User: The target is a DUF985 domain-containing protein from Actinomycetes.

Target sequence: MASESPAVPETARILDLAPHPEGGWYRQTWRSDTTVHPAGYPGERAAATAIYFLLCPGERSRWHVVRSAELWLWHAGGPLVLQLGGDGDQPSAEPDTVVLGSDLAAGQRPQAVVPPGTWQSARPLNDSEVLVSCVVSPGFDFADFRLLDDPSFD

Starting binder: QFTEAELQYIAKWIANVAQHQINKGSDDFSEVERMLGQVDPETRKKLTKLVAEKLAELIREQQ

Structure prediction before any mutation:
């Protein structure tokens, strides 16, 4: 298992990103000042939150669910594989795949929405880093977040 | 209410943010405080202890 003390990628240094426990680098860039009380939530939320998210080769966003919808916005680097695993108790064995990136002719798209309550995972498609933003609305809260079982996490 | 696995994961998440500030020589822990503020006071007590433990582990692993 890789050490938790990796060299800081130049992009992460420039954007002041911190490591994410799943891998990758992030920083919250916006939390809306508007507060909402959405039905079915355990409490109030910001209307939206946004982060920068950087994935270097070999890193990934492991399978997880967020109660709110999440918009992925590709910015730079190589293409990203985003997998959608449905809304069951576990991610689908045959997840849907979206490739985020700039090559529109090859079917890549610069953005995608993960519906509320949907399993999601992501990784760089090739040996290039990928920079995206992720926007969650209603805004992200730890109470809305669930992991697939992860025995490597303590 | 969080499972133990979720608490451990969240604690490591917050510890990584804290370690990042330490490694760049910053004394700005406002993001750590904001993250801890997302949970009720009883959960925050548990998380604060877990964050301290995870941070100590992360610092030892750098050596």
């Amino acid at each position: 298992m890789a050490s938790e003390s990796p060299a800081v990628p130049e992009t992460a240094r420039i954007l002041d990103l911190a490591p994410h426990p799943e891998g990758g680098w992030y920083r919250q860039t916006w939390r809306s000042d508007t507060t909402v009380h959405p039905a079915g939530y355990p409490g109030e939320r910001a209307a939206a939150t946004a982060i920068y998210f950087l994935l270097c080769p070999g890193e990934r966003s492991r399978w997880h669910v967020v109660r709110s919808a999440e918009l992925w916005l590709w910015h730079a680097g190589g293409p990203l594989v985003l997998q959608l695993g449905g809304d069951g108790d576990q991610p689908s064995a045959e997840p849907d795949t979206v490739v985020l990136g700039s090559d529109l002719a090859a079917g890549q798209r610069p953005q995608a929405v993960v519906p509320p309550g949907t399993w999601q995972s992501a990784r760089p498609l090739n040996d290039s880093e990928v920079l995206v933003s992720c926007v969650v609305s209603p805004g992200f809260d730890f109470a809305d977040f669930r992991l697939l079982d992860d025995p490597s996490f303590d | 209410q969080f499972t133990e696995a979720e608490l451990q994961y969240i604690a490591k998440w917050i510890a990584n943010v804290a370690q990042h500030q330490i490694n760049k020589g910053s004394d700005d822990f406002s993001e750590v405080e904001r993250m801890l503020g997302q949970v009720d006071p009883e959960t925050r007590k548990k998380l604060t202890k877990l964050v301290a433990e995870k941070l100590a582990e992360l610092i030892r692993e750098q050596q």

Expert: All structures and binding outcomes here are computer predictions, not measurements.

User: The binder's K12, in helix 1, rests against the target's P21. How does the K12E mutant stack up against the starting design?

Expert: Roughly level in predicted binding, so the change is not kept. E12 still touches P21. The contact probably uses the carbon stem that lysine and glutamate share, so the charge at the tip matters little.

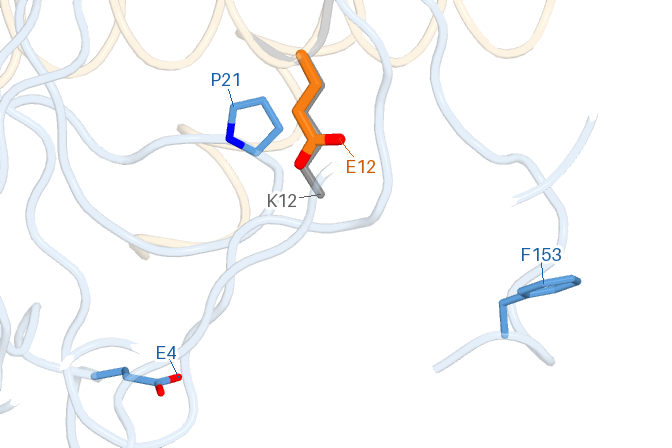
K12E near the target's E4, P21 and F153, with the old side chain gray, the new one orange and target residues blue. Here and below, any dashes link polar atoms that lie close in one sampled model; the text follows the consensus of the predictions, so the two can differ.

User: The binder's Y9 lies against the target's P21, E22, F145 and L147 and hydrogen-bonds to E22. Its N16 touches the target's P19, while K54 in helix 3 has no lasting contact. Is Y9I+N16H+K54R enhancing, neutral or detrimental?

Expert: Strongly detrimental, the prediction says, and the mutant cannot be placed reliably on the target. Losing the broad tyrosine contact is a plausible cause, but the three changes cannot be separated here.

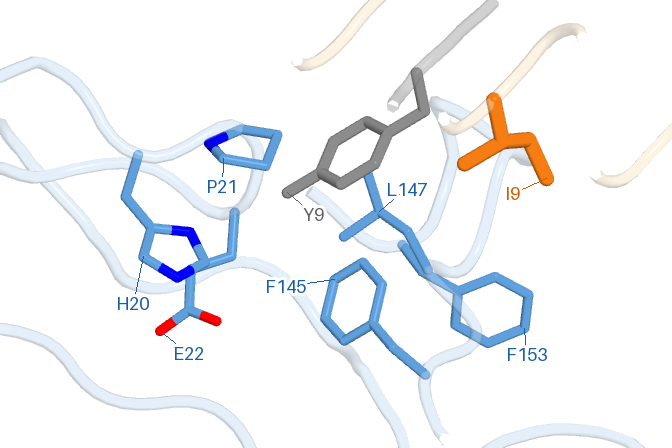
Y9I with the target's H20, P21, E22, F145, L147 and F153.

User: Could Y9T alone, replacing that same tyrosine, boost binding?

Expert: No, predicted binding falls steeply, again without a dependable pose. This time position 9 alone is responsible. Threonine is probably too short to span the target's P21 and F145, and its branching next to the backbone suits a helix poorly.

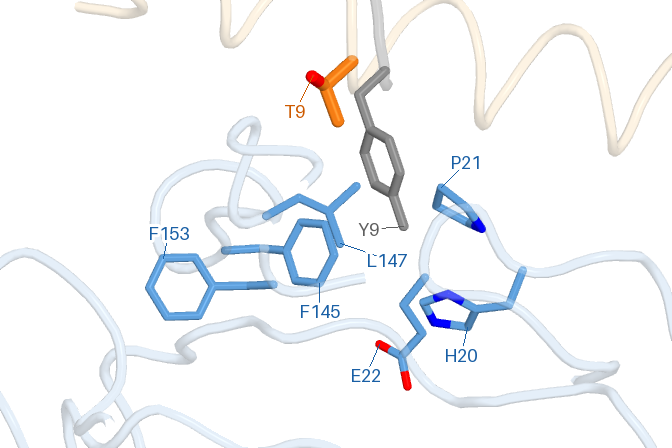
Y9T beside the target's H20, P21, E22, F145, L147 and F153.

User: The binder's Q8, in helix 1, has no regular partner on the target. How does Q8M compare with the starting design?

Expert: About even in the model, and it is not adopted. M8 finds no partner either, so the added hydrophobic surface apparently has nothing to cover.

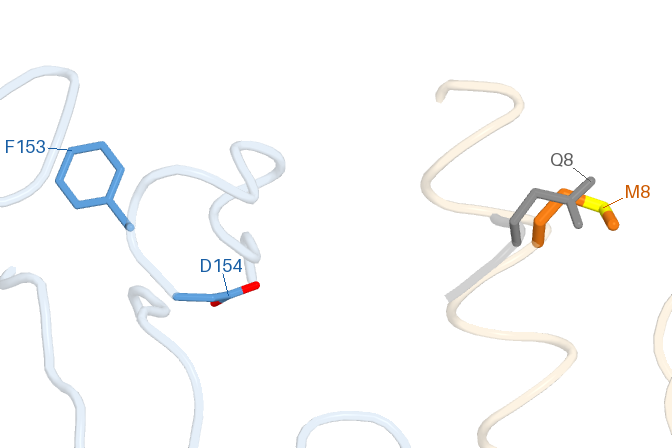
Q8M with the target's F153 and D154.

User: The binder's K24 forms a salt bridge with the target's D16. Its K54 is free of the target, and E61 sits near the target's like-charged E4. How would you classify K24V+K54R+E61D?

Expert: Detrimental to predicted affinity. V24 and R54 make no sustained contact, and D61 only grazes the target's S3 and S5. The lost salt bridge is the likeliest cost, since valine has neither the charge nor the reach, though K24V is not tested alone.

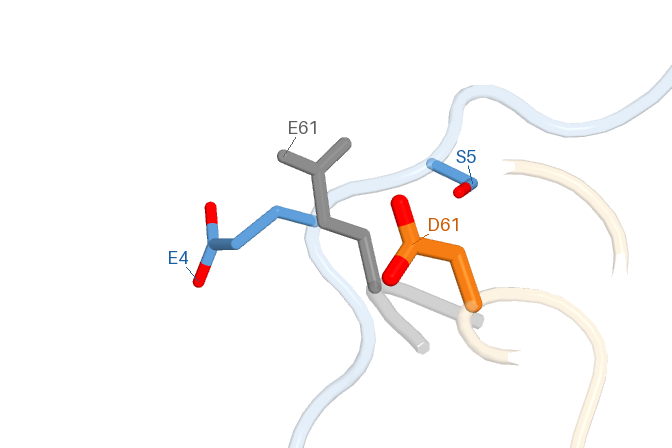
E61D near the target's E4 and S5.

User: Might Y9M+R34Y+E61Y improve binding? The binder's Y9 covers the patch around the target's P21 and F145, R34 in helix 2 leans on the target's equally positive R31, and E61 is near the target's E4.

Expert: No, binding likely stays level, so the starting design remains. M9 keeps P21 and F145 but gives up E22 and L147. Y34 lies along R31 and hydrogen-bonds to it, and Y61 is clear of the target. Long, flexible methionine seems able to do part of the tyrosine's job, although relief of charge repulsion could be masking a loss.

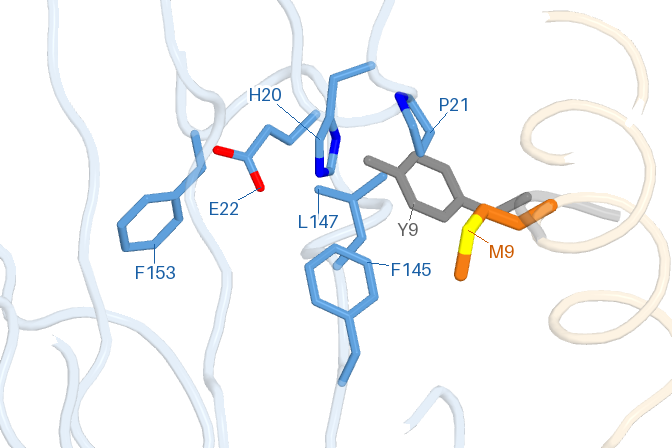
Y9M among the target's H20, P21, E22, F145, L147 and F153.

User: The binder's F2, in the loop before helix 1, touches the target's F142. Where does F2H stand against the starting design?

Expert: Ahead in predicted binding, making it the best design so far. H2 hydrogen-bonds to the backbone of F142, and the binder's I10 now also reaches the target's F145. Histidine keeps a flat ring but adds polar nitrogens, which probably suit this exposed backbone.

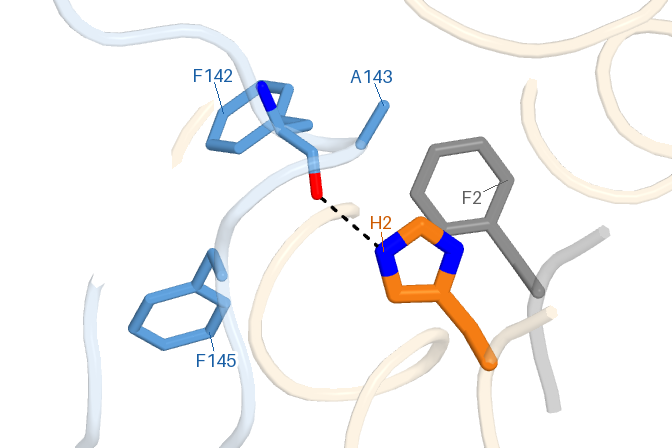
F2H beside the target's F142, A143 and F145.

User: In this design the binder's E6 makes a salt bridge with the target's R146 and a hydrogen bond to the L147 backbone. Its I14 touches the target's F142, and R34 hydrogen-bonds to the target's Q28 while lying against R31. Does E6V+I14F+R34K help, hurt or do neither?

Expert: It is predicted to hurt badly, with no reliable bound arrangement. Valine cannot make the polar bonds of E6, and phenylalanine may crowd F142. Either could matter, and R34K cannot be cleared.

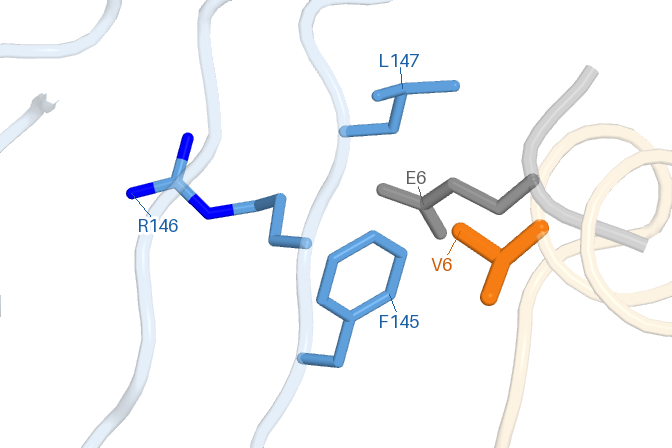
E6V with the target's F145, R146 and L147.

User: The binder's W13 contacts the target's H20, P21, Y26, F140, F142 and F145 and hydrogen-bonds to Y26. Its I10 meets F142 and F145, and M35 meets F142. Could I10M+W13I+M35L strengthen binding?

Expert: No, it likely weakens it. M10 and L35 touch F142, but I13 keeps only P21 and F142. The binder's N16, V17 and K24 also slip off the target's P19, Y26 and D16, respectively, and a new salt bridge from binder E31 to target R31 does not compensate. The main loss is probably tryptophan's wide ring, which isoleucine cannot replace in this aromatic pocket.

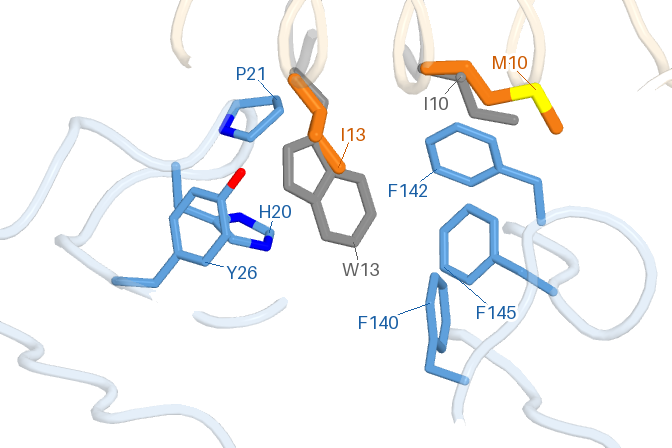
W13I and I10M with the target's H20, P21, Y26, F140, F142 and F145.

User: The binder's E61 just brushes the target's S3. How does E61S measure up to the best design so far?

Expert: Much the same in predicted binding, so it is left out. S61 brushes S3 too, suggesting that this end of helix 3 contributes little.

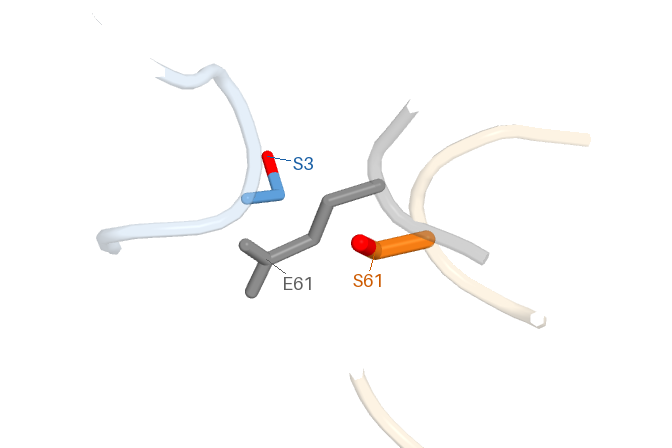
E61S near the target's S3.

User: How would you class R34Q alone? The binder's arginine hydrogen-bonds to the target's Q28 and lies against the target's R31.

Expert: Enhancing, by the prediction, and it joins F2H in the best design so far. Q34 still rests on R31, while the binder's E31 gains a hydrogen bond to the target's Y26. Glutamine probably keeps the contact without the repulsion between two arginines. Tyrosine removed that charge too, but its companion changes may have hidden any benefit.

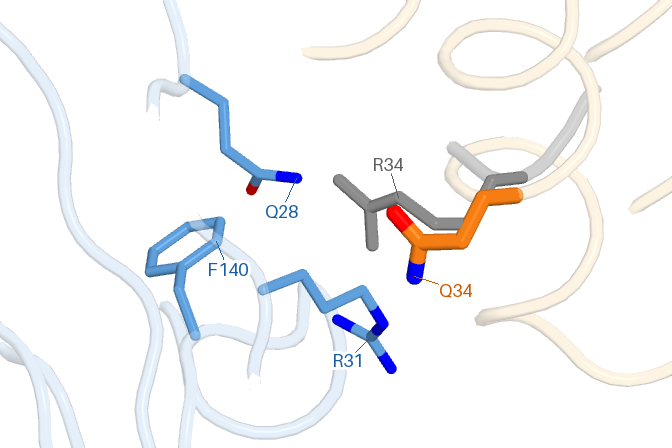
R34Q with the target's Q28, R31 and F140.

User: The binder's M35, in helix 2, sits against the target's F142. Could M35P raise affinity?

Expert: No, the expected affinity drops sharply. P35 still touches F142, but the binder's Q38 loses its contact and backbone hydrogen bond with that residue, and E31 loses its bond to the target's Y26. The binder's H2 picks up the target's A143 and the F145 backbone, which is not enough. Proline lacks the backbone NH a helix needs, so it likely distorts helix 2 and the following loop.

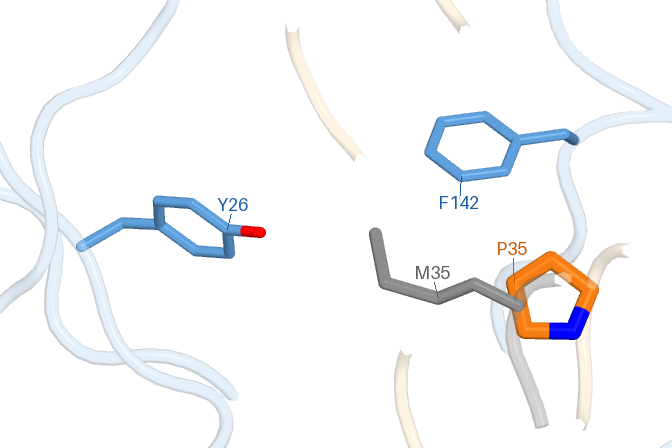
M35P beside the target's Y26 and F142.

User: The binder's N16 touches the target's P19 and hydrogen-bonds to its backbone. K45 and V51, in helix 3, make no persistent target contact. How does N16L+K45E+V51T fare against the best design so far?

Expert: It comes out ahead in the model, and all three changes carry forward. L16 spreads over the target's P19, H20 and P21, while E45 and T51 stay off the interface. The binder's Q34 gains a hydrogen bond to the target's R31, and Q38 a backbone-to-backbone bond with the target's A143, though the bond from binder E31 to target Y26 disappears. Leucine plausibly suits the nonpolar proline rings and favors the helix, but its share of the gain is not isolated.

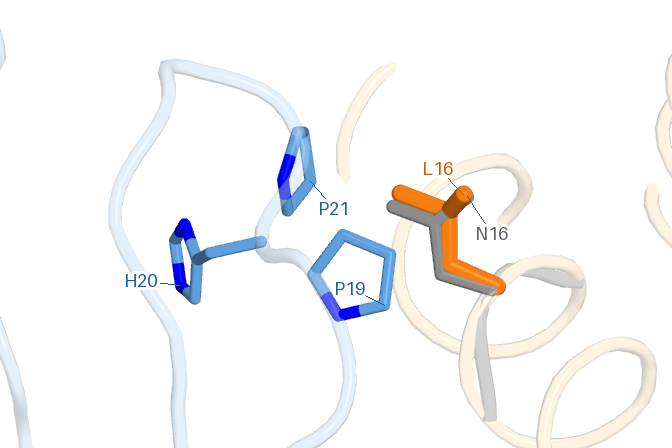
N16L with the target's P19, H20 and P21.

User: The binder's Y9 now lies against the target's H20, P21, E22, F145 and L147. Its V39, in a loop, and K46, in helix 3, have no stable target contact. Is Y9F+V39F+K46E enhancing, neutral or detrimental?

Expert: Severely detrimental in the prediction, with no trustworthy pose. The contacts do not explain it: phenylalanine keeps the ring, and the methionine mutant managed without a hydroxyl at position 9. V39F or K46E might instead disturb the binder's own fold.

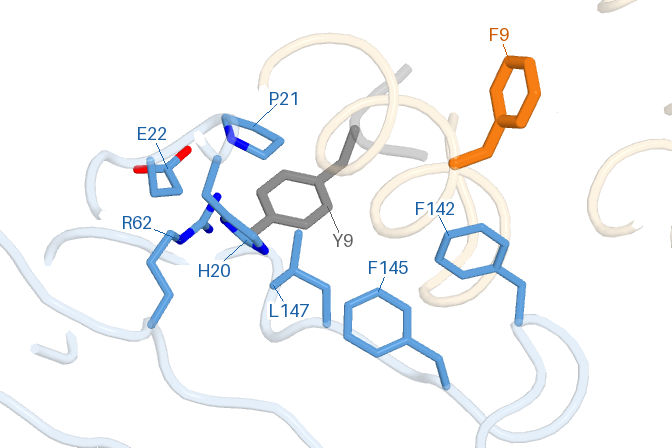
Y9F, laid onto the earlier design's pose, with the target's H20, P21, E22, R62, F142, F145 and L147.

User: The binder's E31, in helix 2, only skims the target's Y26 and Q28. Could E31I tighten binding?

Expert: No, computed binding is weaker. I31 only skims Q28, so the contacts say little about why. A branched hydrophobic residue may fit poorly both in the helix and near the target's polar Q28 and R31.

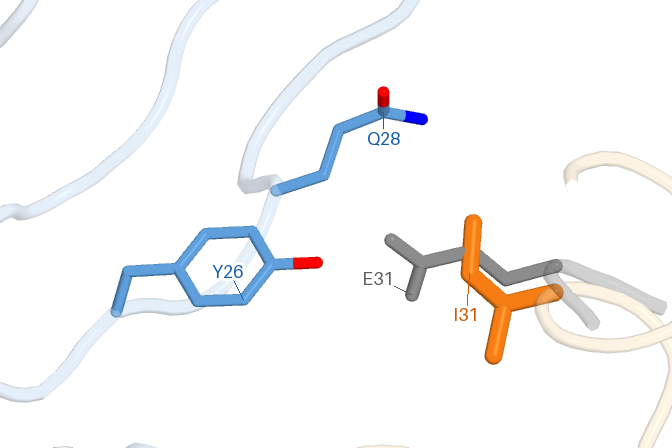
E31I near the target's Y26 and Q28.

User: The binder's H2 hydrogen-bonds to the target's F142 backbone, A5 touches the target's D149, and L16 covers the target's P19, H20 and P21. How does H2G+A5S+L16I compare with the best design so far?

Expert: Far behind in predicted binding, and its placement is uncertain. Glycine removes the histidine side chain altogether, while serine and isoleucine favor a helix less than the residues they replace. Any of these could contribute.

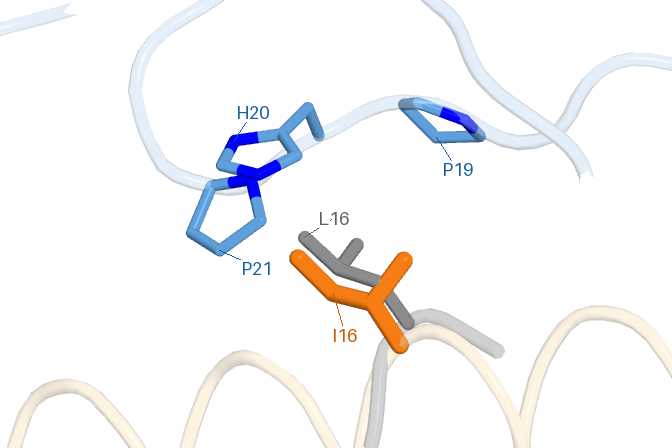
L16I beside the target's P19, H20 and P21.

User: The binder's A5 sits by the target's D149, and E6 bonds to the target's R146 and the L147 backbone. The binder's H20 hydrogen-bonds to the target's D16 and touches A18. How would you classify A5N+E6L+H20K?

Expert: Highly detrimental to predicted affinity, without a credible pose. Leucine cannot supply the salt bridge or hydrogen bond of E6. Both mutants with a nonpolar residue there fare very poorly, which points to the glutamate, though each carries other changes.

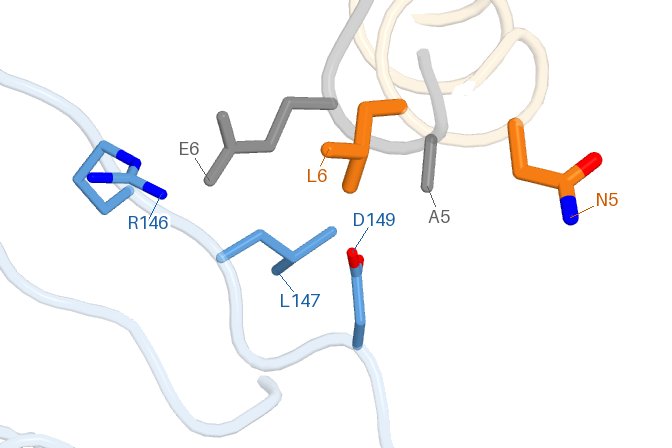
E6L and A5N, laid onto the earlier design's pose, with the target's R146, L147 and D149.

User: Which design is best overall, and what does this target want from a binder?

Expert: The best carries F2H+N16L+R34Q+K45E+V51T. It is predicted to bind far better than the start, with a confidently modelled interface.

Its sequence: QHTEAELQYIAKWIALVAQHQINKGSDDFSEVEQMLGQVDPETREKLTKLTAEKLAELIREQQ

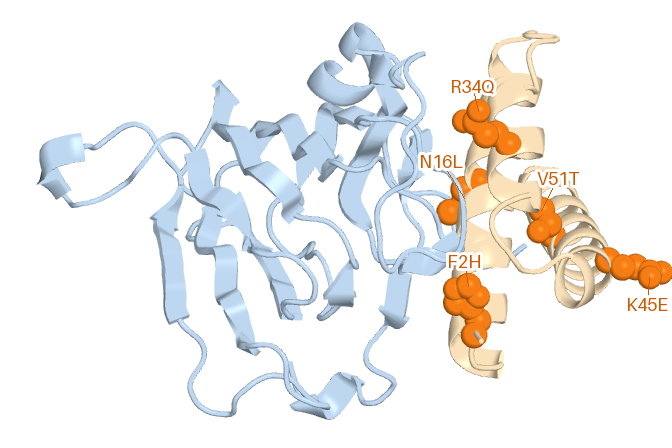
The final complex, with the target pale blue, the binder pale orange and the side chains that differ from the start as orange spheres.

The predictions favor a nonpolar face on helix 1. At its center, the binder's W13 fills the pocket around the target's Y26, F140, F142 and F145. Position 9 needs a large side chain that reaches the target's P21 and F145, with tyrosine best supported and methionine apparently tolerated. The binder's I10, I14 and M35 surround the target's F142, while L16 covers the target's P19 to P21 and V17 meets Y26.

Around the rim, they favor matched polar groups: binder E6 for the target's R146, binder H20 and K24 for the target's D16, and binder H2 and Q38 for the backbone at the target's F142. Near the target's R31, neutral glutamine is preferred to arginine at binder position 34. Single changes support H2 and Q34 directly, while the case for most of the others rests on contacts and combined changes.

The predictions argue against short, branched residues at binder positions 9 and 13, proline at 35, isoleucine at 31, and nonpolar replacements for the salt-bridging E6 and K24. Positions 8, 12 and 61 appear indifferent to the single changes tried.